Reshaping a helical minibinder against a bacterial toxin

The target is the toxin component of a toxin-antitoxin system from Actinomycetes, possibly a single domain of it: MLTKVNKVEVKESAYKHGVSTIDLLHAVNTPIDVFPMDGYRIVIGAGTDGTLLEIGIRNQVIFHAMKARPKYLRRKR

The starting design is an 87-residue minibinder: NQEEAEEAEMAGLTEEEKVRKLTQRVRDFKYGVRLLRRAIREGDIQRARNTLSFRPTARRVIVRQAARLRPRARRKLIRAARRIAAQ

Backbone model:
Amino acid sequence: MLTKVNKVEVKESAYKHGVSTIDLLHAVNTPIDVFPMDGYRIVIGAGTDGTLLEIGIRNQVIFHAMKARPKYLRRKR
Amino acid sequence: NQEEAEEAEMAGLTEEEKVRKLTQRVRDFKYGVRLLRRAIREGDIQRARNTLSFRPTARRVIVRQAARLRPRARRKLIRAARRIAAQ
Repeated sequence: MLTKVNKVEVKESAYKHGVSTIDLLHAVNTPIDVFPMDGYRIVIGAGTDGTLLEIGIRNQVIFHAMKARPKYLRRKR
Repeated sequence: NQEEAEEAEMAGLTEEEKVRKLTQRVRDFKYGVRLLRRAIREGDIQRARNTLSFRPTARRVIVRQAARLRPRARRKLIRAARRIAAQ
């Protein structure tokens, strides 16, 4: 398993909800939806067990990762 | 490994809590249908591929964990899944 993906940095704050490095990297490298925010984006992707995760990214820095909240999954687009 | 993580996640949960977690996984699975349609509509081949690749894994987890539920809890999950599918 490669622990680095295209110079993406993972801040310690990204781990506070218990998502493993393997799962958050899998999700961010296989995005299925993206929500632009003010100065960052939320990427929706799957962990290795198919759980949908929300990943907060600013530039090349992941600062947030957790199970995707319903507000991102229920939005029609 | 993945099976150990699944077992740890479900360990100590009541049958009712398991049903709630699995119901959310079913909602996430249906969400993938909407995302696939959008990716196709927008011509986003990579997102379509990513969406198609996660759905079989998500389905396997749902089926495997549902098979471990006691009959009453499994019936509750099936009813919830039918309601979600009808939306």

The site on the target is a patch of strand bearing Ile32, Ala46 and Leu52, with helical Leu73 alongside. Around it lie the acidic Asp33 and Asp49 and the basic Lys67 and Arg77. The binder meets it mostly through its second and third helices. All the structures and effects here are computational predictions, judged at the interface, and none has been measured. Each round makes its changes in the parent sequence, the best binder design up to that point.

Round one puts histidine in place of Gln24 and leucine in place of Phe54. For binding to the target, the pair is predicted to be severely detrimental. Gln24 makes no lasting contact, but Phe54, on the third helix, lies across the target's Ile32, Ala46 and Leu52. The variant cannot be placed reliably. Leucine may be too small to cover that patch, though the histidine could share the blame.

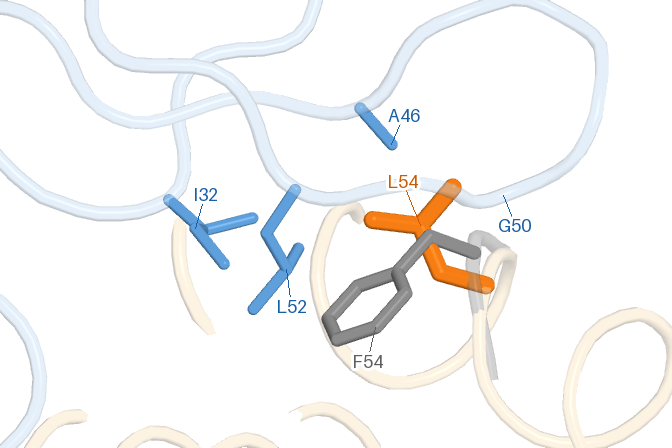
Leucine (orange) in place of Phe54 (gray), with target residues Ile32, Ala46, Gly50 and Leu52 in blue. Here and below, any dashes link polar atoms that lie close in one sampled model; the text goes by what most predictions agree on, which may be fewer bonds.

Round two tries isoleucine in place of Tyr31, on the second helix. Relative to the parent sequence, it is predicted to bind worse. The tyrosine hydrogen-bonds to the target's Asp33 and rests against its Leu52 and Leu73, whereas isoleucine keeps only Leu73. The position seems to use both the ring's reach and its polar tip.

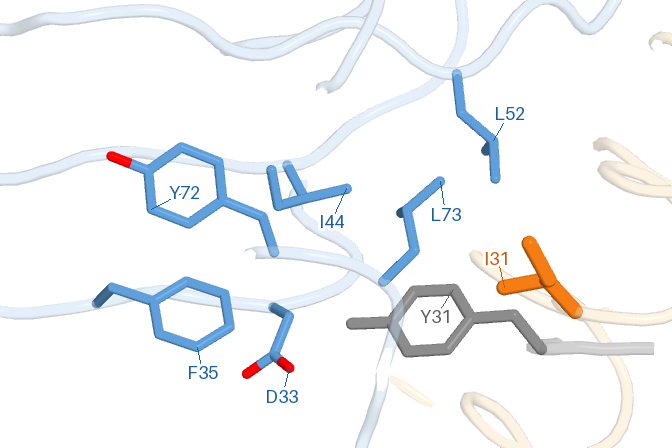
Isoleucine in place of Tyr31, with the target's Asp33, Leu52 and Leu73.

Next come tryptophan in place of Glu9, leucine in place of Asp28 and glutamate in place of Arg38. The computed strength of binding shrinks sharply. In the parent sequence, Glu9 pairs with the target's Lys67, Asp28 touches its Leu52, and Arg38 pairs with its Asp33. No dependable complex emerges. Removing those salt bridges and setting an acid near the target's Asp33 could hide anything the leucine offers.

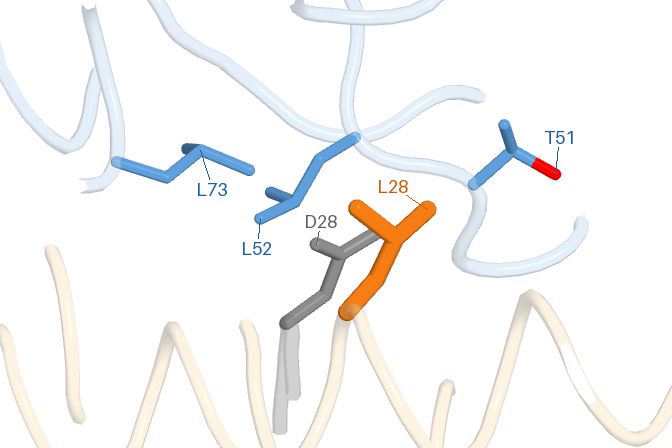
Leucine in place of Asp28, with the target's Thr51, Leu52 and Leu73.

Round four brings isoleucine in place of Thr23, arginine in place of Gln24 and tyrosine in place of Asp28, all on the second helix. The prediction is a far better binder. Ile23 stays clear of the target, and Arg24 approaches the like charge of the target's Lys67. Where aspartate met only the target's Leu52, Tyr28 spreads over Thr51, Leu52 and Leu73 and hydrogen-bonds to the backbone of Ala68. Trading a charge for a ring on this greasy surface is the likeliest explanation, though it is not tested alone. All three changes are carried forward.

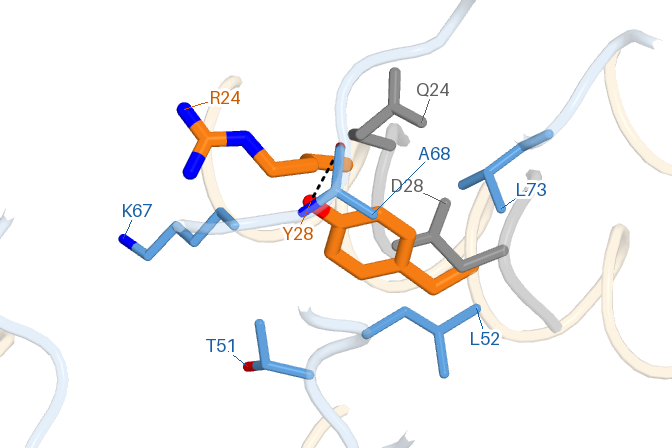
Tyrosine in place of Asp28 and arginine in place of Gln24, with the target's Thr51, Leu52, Lys67, Ala68 and Leu73.

Round five combines tyrosine in place of Arg24, glutamine in place of Glu42 and isoleucine in place of Arg47. The modelled effect on binding is strongly detrimental. Arg24 sits near the target's Lys67, Glu42 has no regular partner, and Arg47 leans on the target's Ile32 from the third helix. Isoleucine might look suited to that neighbor, but the variant has no trustworthy position on the target, and the cause cannot be narrowed down.

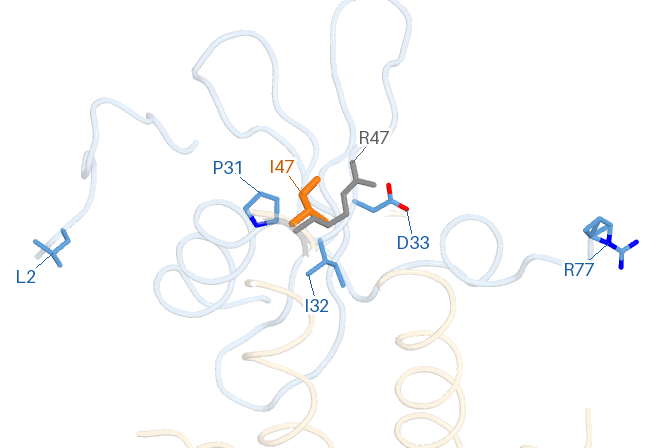
Isoleucine in place of Arg47, with the target's Pro31, Ile32 and Asp33.

With threonine in place of Tyr28 and tyrosine in place of both Arg38 and Arg41, round six is expected to bind far worse than the parent sequence. Arg41 only grazes the target's Arg77, but Arg38 pairs with the target's Asp33, and threonine is too short to cover the surface Tyr28 occupies. Either loss could explain why the model cannot settle on a complex.

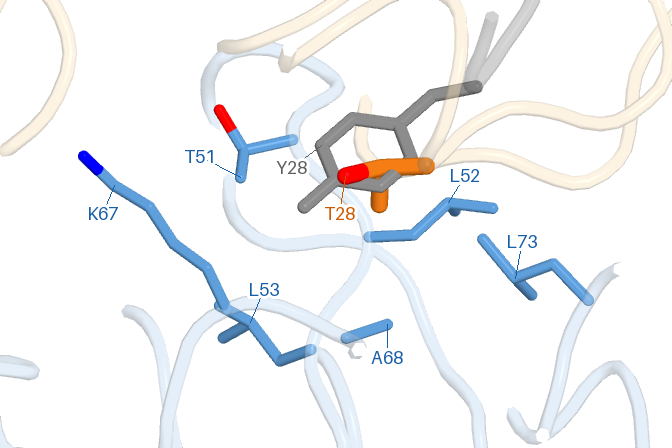
Threonine in place of Tyr28, overlaid on the earlier pose, with the target's Thr51, Leu52, Ala68 and Leu73.

For the variant with serine in place of Thr57, predicted binding falls steeply. This third-helix threonine rests against the target's Asp49, and serine, a methyl group smaller, loses the contact. The binder's Arg25 also loses its salt bridge and backbone hydrogen bond to that aspartate, while Tyr28 switches its hydrogen bond from the target's Ala68 to Leu52. The methyl may help hold the binder in register against the Asp49 loop.

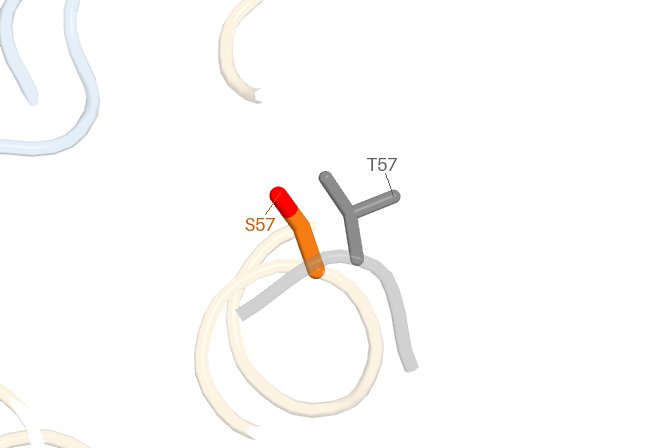
Serine in place of Thr57, with the old binder overlaid on the new pose and no target residue near enough to draw.

Round eight has isoleucine in place of Ala48 and proline in place of Arg70. This comes out as a better predicted binder. Neither position, the first on the third helix and the second in a loop, holds a contact with the target before or after, so the interface offers no explanation. The effect may be on the binder's own shape. Both changes join the parent sequence.

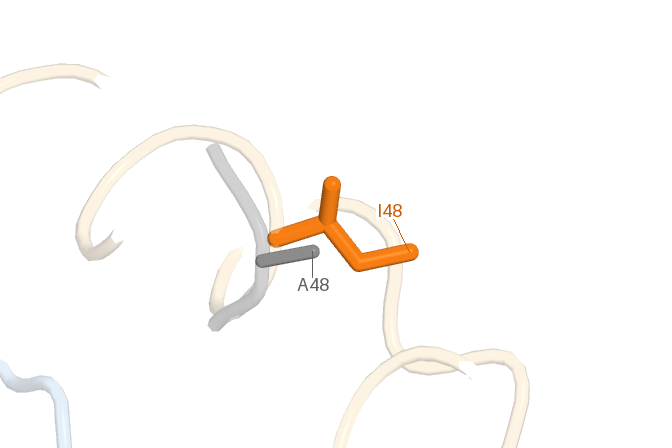
Isoleucine in place of Ala48, with no target residue near enough to draw.

Lysine in place of the binder's Thr51, in round nine, is predicted to be very damaging to binding. The threonine, on the third helix, just brushes the target's Ile32, and with lysine no convincing complex forms in the model. Perhaps a long, charged side chain cannot be accommodated beside that hydrophobic residue.

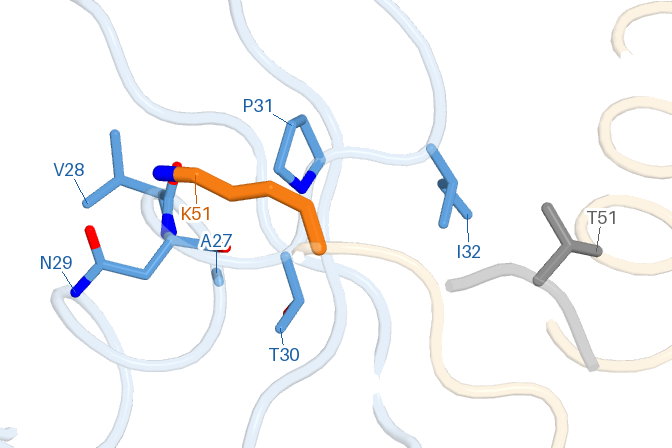
Lysine in place of the binder's Thr51, overlaid on the earlier pose, with the target's Thr30, Pro31 and Ile32.

Round ten puts isoleucine in place of Leu35, on the second helix. Against the parent sequence, it is expected to bind much worse. Both isomers touch the target's Ile32 and Asp33, so the local contacts say little. Farther along the helix, however, Tyr28 loses its hold on the target's Ala68. Branching closer to the backbone may nudge the helix out of its seat.

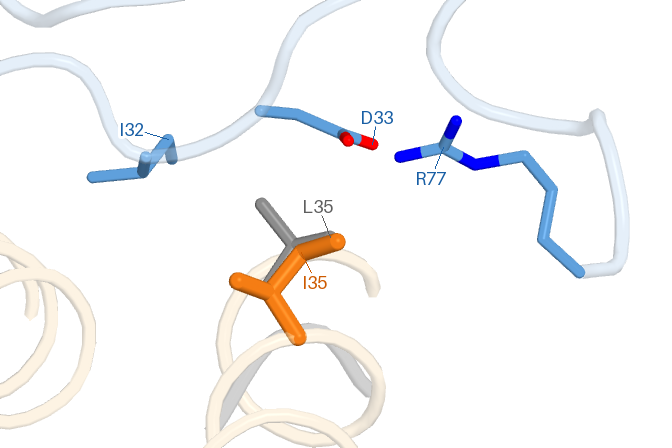
Isoleucine in place of Leu35, with the target's Ile32, Asp33 and Arg77.

With lysine in place of Arg47 and serine in place of Ala58, computed binding drops heavily. Arg47 by now hydrogen-bonds to the backbone of the target's Pro31 and lies along Pro31 and Ile32, while Ala58 sits against the target's Gly50. The variant's placement is uncertain. Lysine keeps the charge without arginine's flat, hydrogen-bonding head, and serine adds a hydroxyl at a close approach; either might be responsible.

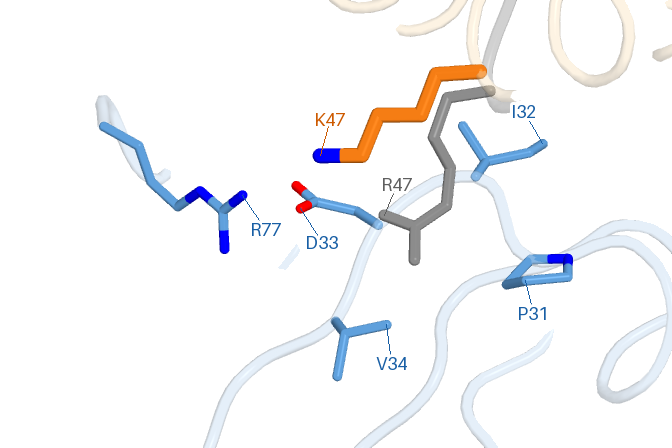
Lysine in place of Arg47, with the target's Pro31, Ile32 and Asp33.

Round twelve, serine in place of Arg25, gives a far poorer predicted binder. From the second helix, the arginine forms a salt bridge with the target's Asp49 and hydrogen-bonds to its backbone and to the target's Thr51. Serine reaches none of these, and Tyr28 also loses some contact with the target's Ala68. This looks like the loss of an anchor.

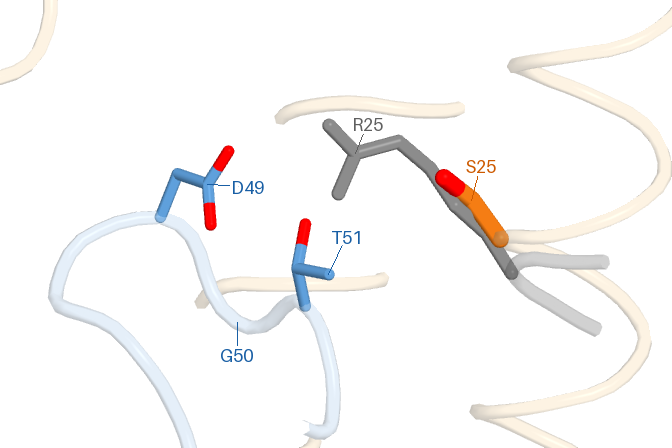
Serine in place of Arg25, with the target's Asp49, Gly50 and Thr51.

Round thirteen introduces tyrosine in place of Arg34, glutamine in place of Leu35 and isoleucine in place of Arg47. Together they are predicted to harm binding badly. Arg34 and Arg47 hydrogen-bond to the target's backbone at Leu73 and Pro31 respectively, and Leu35 covers its Ile32. With that hydrophobic contact turned polar and both arginines gone, the model finds no reliable fit, and the individual costs cannot be separated.

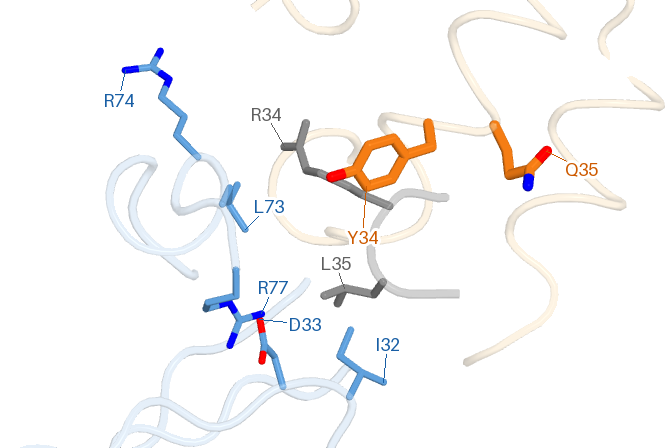
Tyrosine in place of Arg34 and glutamine in place of Leu35, overlaid on the earlier pose, with the target's Ile32, Asp33 and Leu73.

Glutamine in place of Arg38 and methionine in place of Arg47 are expected to bind far worse than the parent sequence. Gln38 still touches the target's Arg77 but has no salt bridge to its Asp33. Met47 keeps the target's Ile32 but lets go of Pro31, backbone hydrogen bond included. The binder's Tyr28 and Thr57 lose contacts too. Hydrophobic contact alone apparently cannot replace what the two arginines supply together.

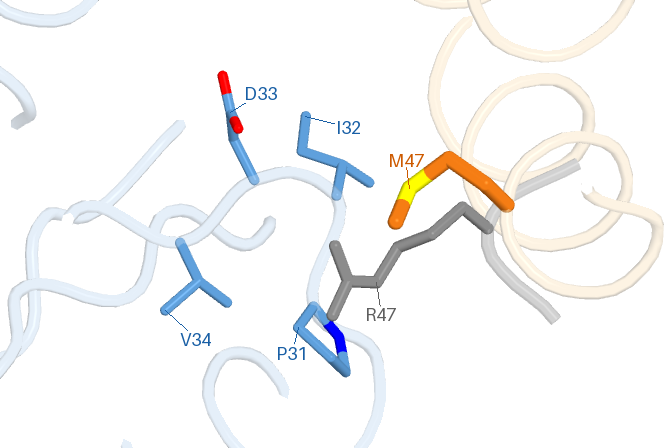
Methionine in place of Arg47, with the target's Pro31, Ile32 and Asp33.

Round fifteen has lysine in place of Gln2, tyrosine in place of Arg47 and asparagine in place of Thr57. Its modelled binding is much weaker. Gln2 and Thr57 both touch the target's Asp49, and Arg47 holds the target's Pro31 and Ile32, so separate parts of the interface are disturbed at once. The variant cannot be positioned with confidence, which leaves the culprit open.

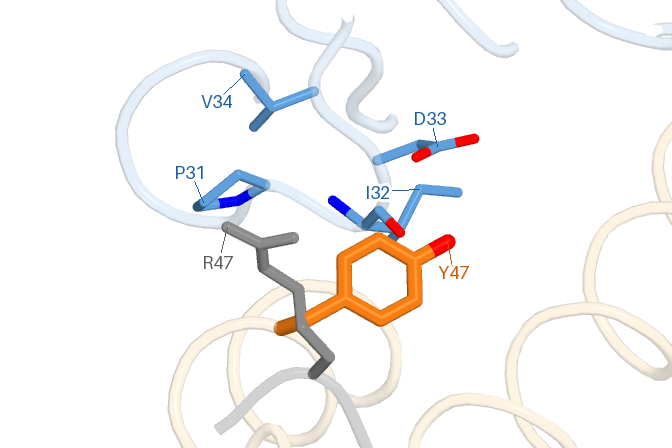
Tyrosine in place of Arg47, overlaid on the earlier pose, with the target's Pro31, Ile32 and Asp33.

Glutamate in place of Arg25, in round sixteen, makes a much worse binder in the prediction. An acid now replaces the partner of the target's Asp49, and no credible complex results. Repulsion may contribute, but since neutral serine also fares badly, losing the arginine's charge and hydrogen bonds is probably enough.

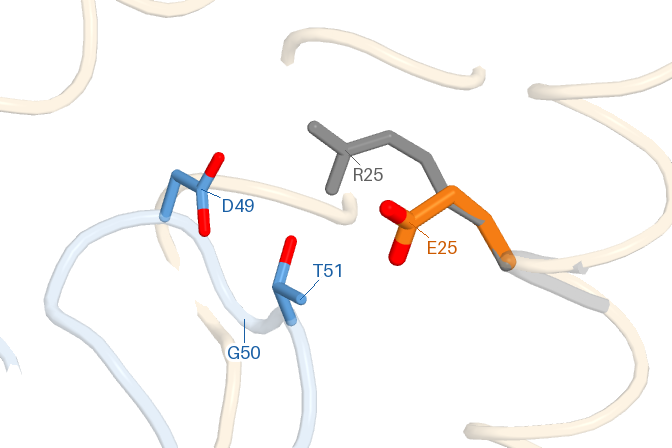
Glutamate in place of Arg25, overlaid on the earlier pose, with the target's Asp49, Gly50 and Thr51.

Round seventeen uses isoleucine in place of Arg24, methionine in place of Tyr31 and alanine in place of Val61. The computed effect on binding is heavily detrimental. Arg24 lies against the target's Lys67 and Val61 skims its Asp49, while Tyr31 hydrogen-bonds to its Asp33 and Tyr72 backbone and covers its Leu52 and Leu73. The variant has no well-defined placement. Losing the tyrosine is a natural suspect, given round two, but the other changes may contribute.

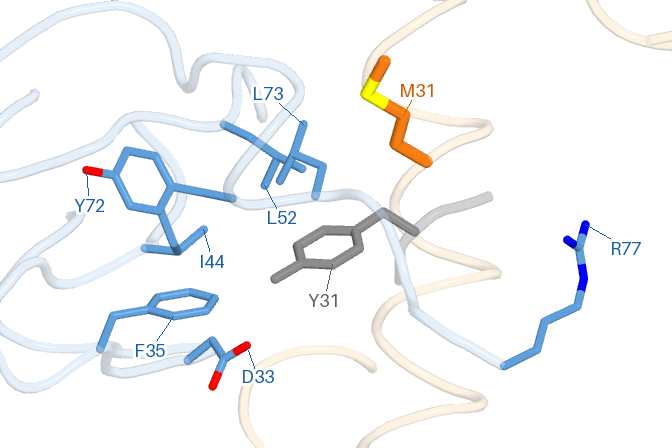
Methionine in place of Tyr31, with the target's Asp33, Leu52, Tyr72 and Leu73.

Round eighteen tries threonine in place of Pro56. Relative to the parent sequence, it is predicted to bind better. Neither residue engages the target, but proline strains a helix, and removing it may let the third helix settle differently. The binder's Tyr31 now reaches the target's Arg74, Arg38 hydrogen-bonds to the backbone of the target's Arg75, and Glu42 pairs with the target's Arg77. Some contacts go, including the hydrogen bond from Arg25 to the target's Thr51. The change is kept.

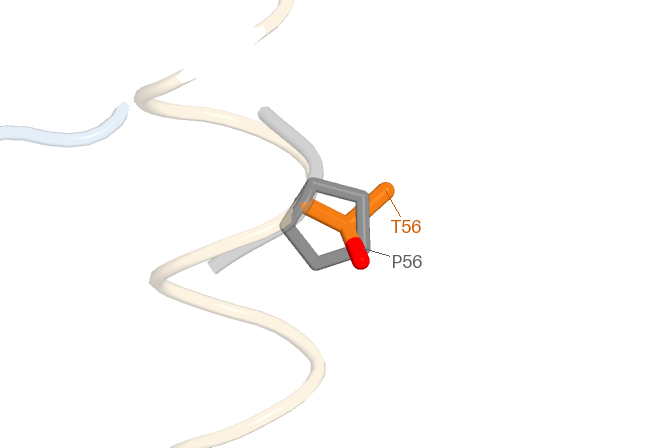
Threonine in place of Pro56, with no target residue near enough to draw.

For the variant with methionine in place of Arg38, the predicted strength of binding persists at about the same level. Methionine gives up the salt bridge to the target's Asp33 and the hydrogen bond to its Arg75, and only grazes its Arg77. It also removes a positive charge from beside Arg77, which may offset those losses. Arg38 is therefore a weak suspect for the earlier combined failures, at least judging by this background. The parent sequence stays as it is.

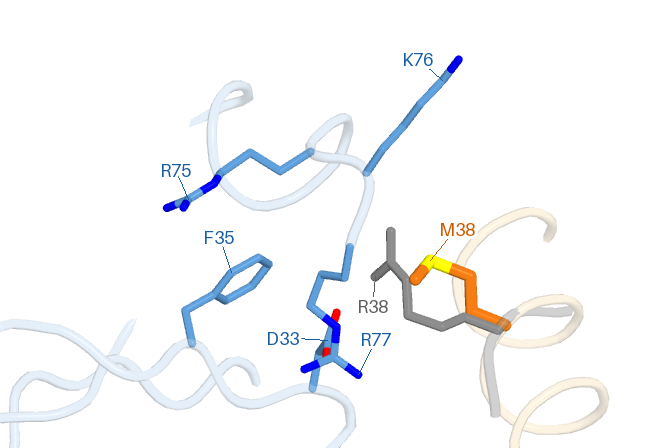
Methionine in place of Arg38, with the target's Asp33, Arg75 and Arg77.

The best design is the one from round eighteen, carrying Ile23, Arg24, Tyr28, Ile48, Thr56 and Pro70. It has a confidently modelled interface and is predicted to bind far better than the starting design: NQEEAEEAEMAGLTEEEKVRKLIRRVRYFKYGVRLLRRAIREGDIQRIRNTLSFRTTARRVIVRQAARLPPRARRKLIRAARRIAAQ

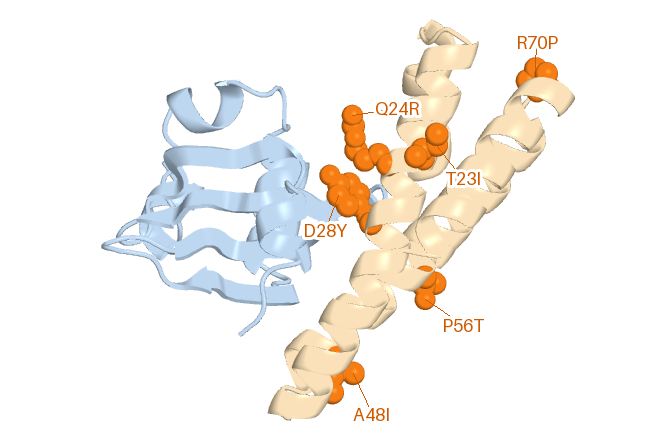
The final complex, with the target pale blue, the binder pale orange and the side chains that differ from the start as orange spheres.

The predictions favor a binder that covers the target's hydrophobic patch with aromatic rings: Tyr28 over Leu52 and Leu73, Tyr31 against Leu73 with its hydroxyl available for hydrogen bonding, and Phe54 across Ile32, Ala46 and Leu52. Of these, only Tyr31 is tested alone. They also favor leucine at binder position 35 against the target's Ile32, and Arg25 and Thr57 on the target's Asp49 loop. Arginine looks preferable at binder position 47, where it grips the target's Ile32 and pairs with its Asp33, although its replacements all come with other changes. Position 38 tolerates methionine, and position 56 does better as threonine than as proline.

What the predictions discourage is a short or acidic side chain at binder position 25, lysine at 51, and casual swaps between similar residues. Isoleucine at 35 and serine at 57 look harmless on paper, yet each costs a great deal of predicted binding.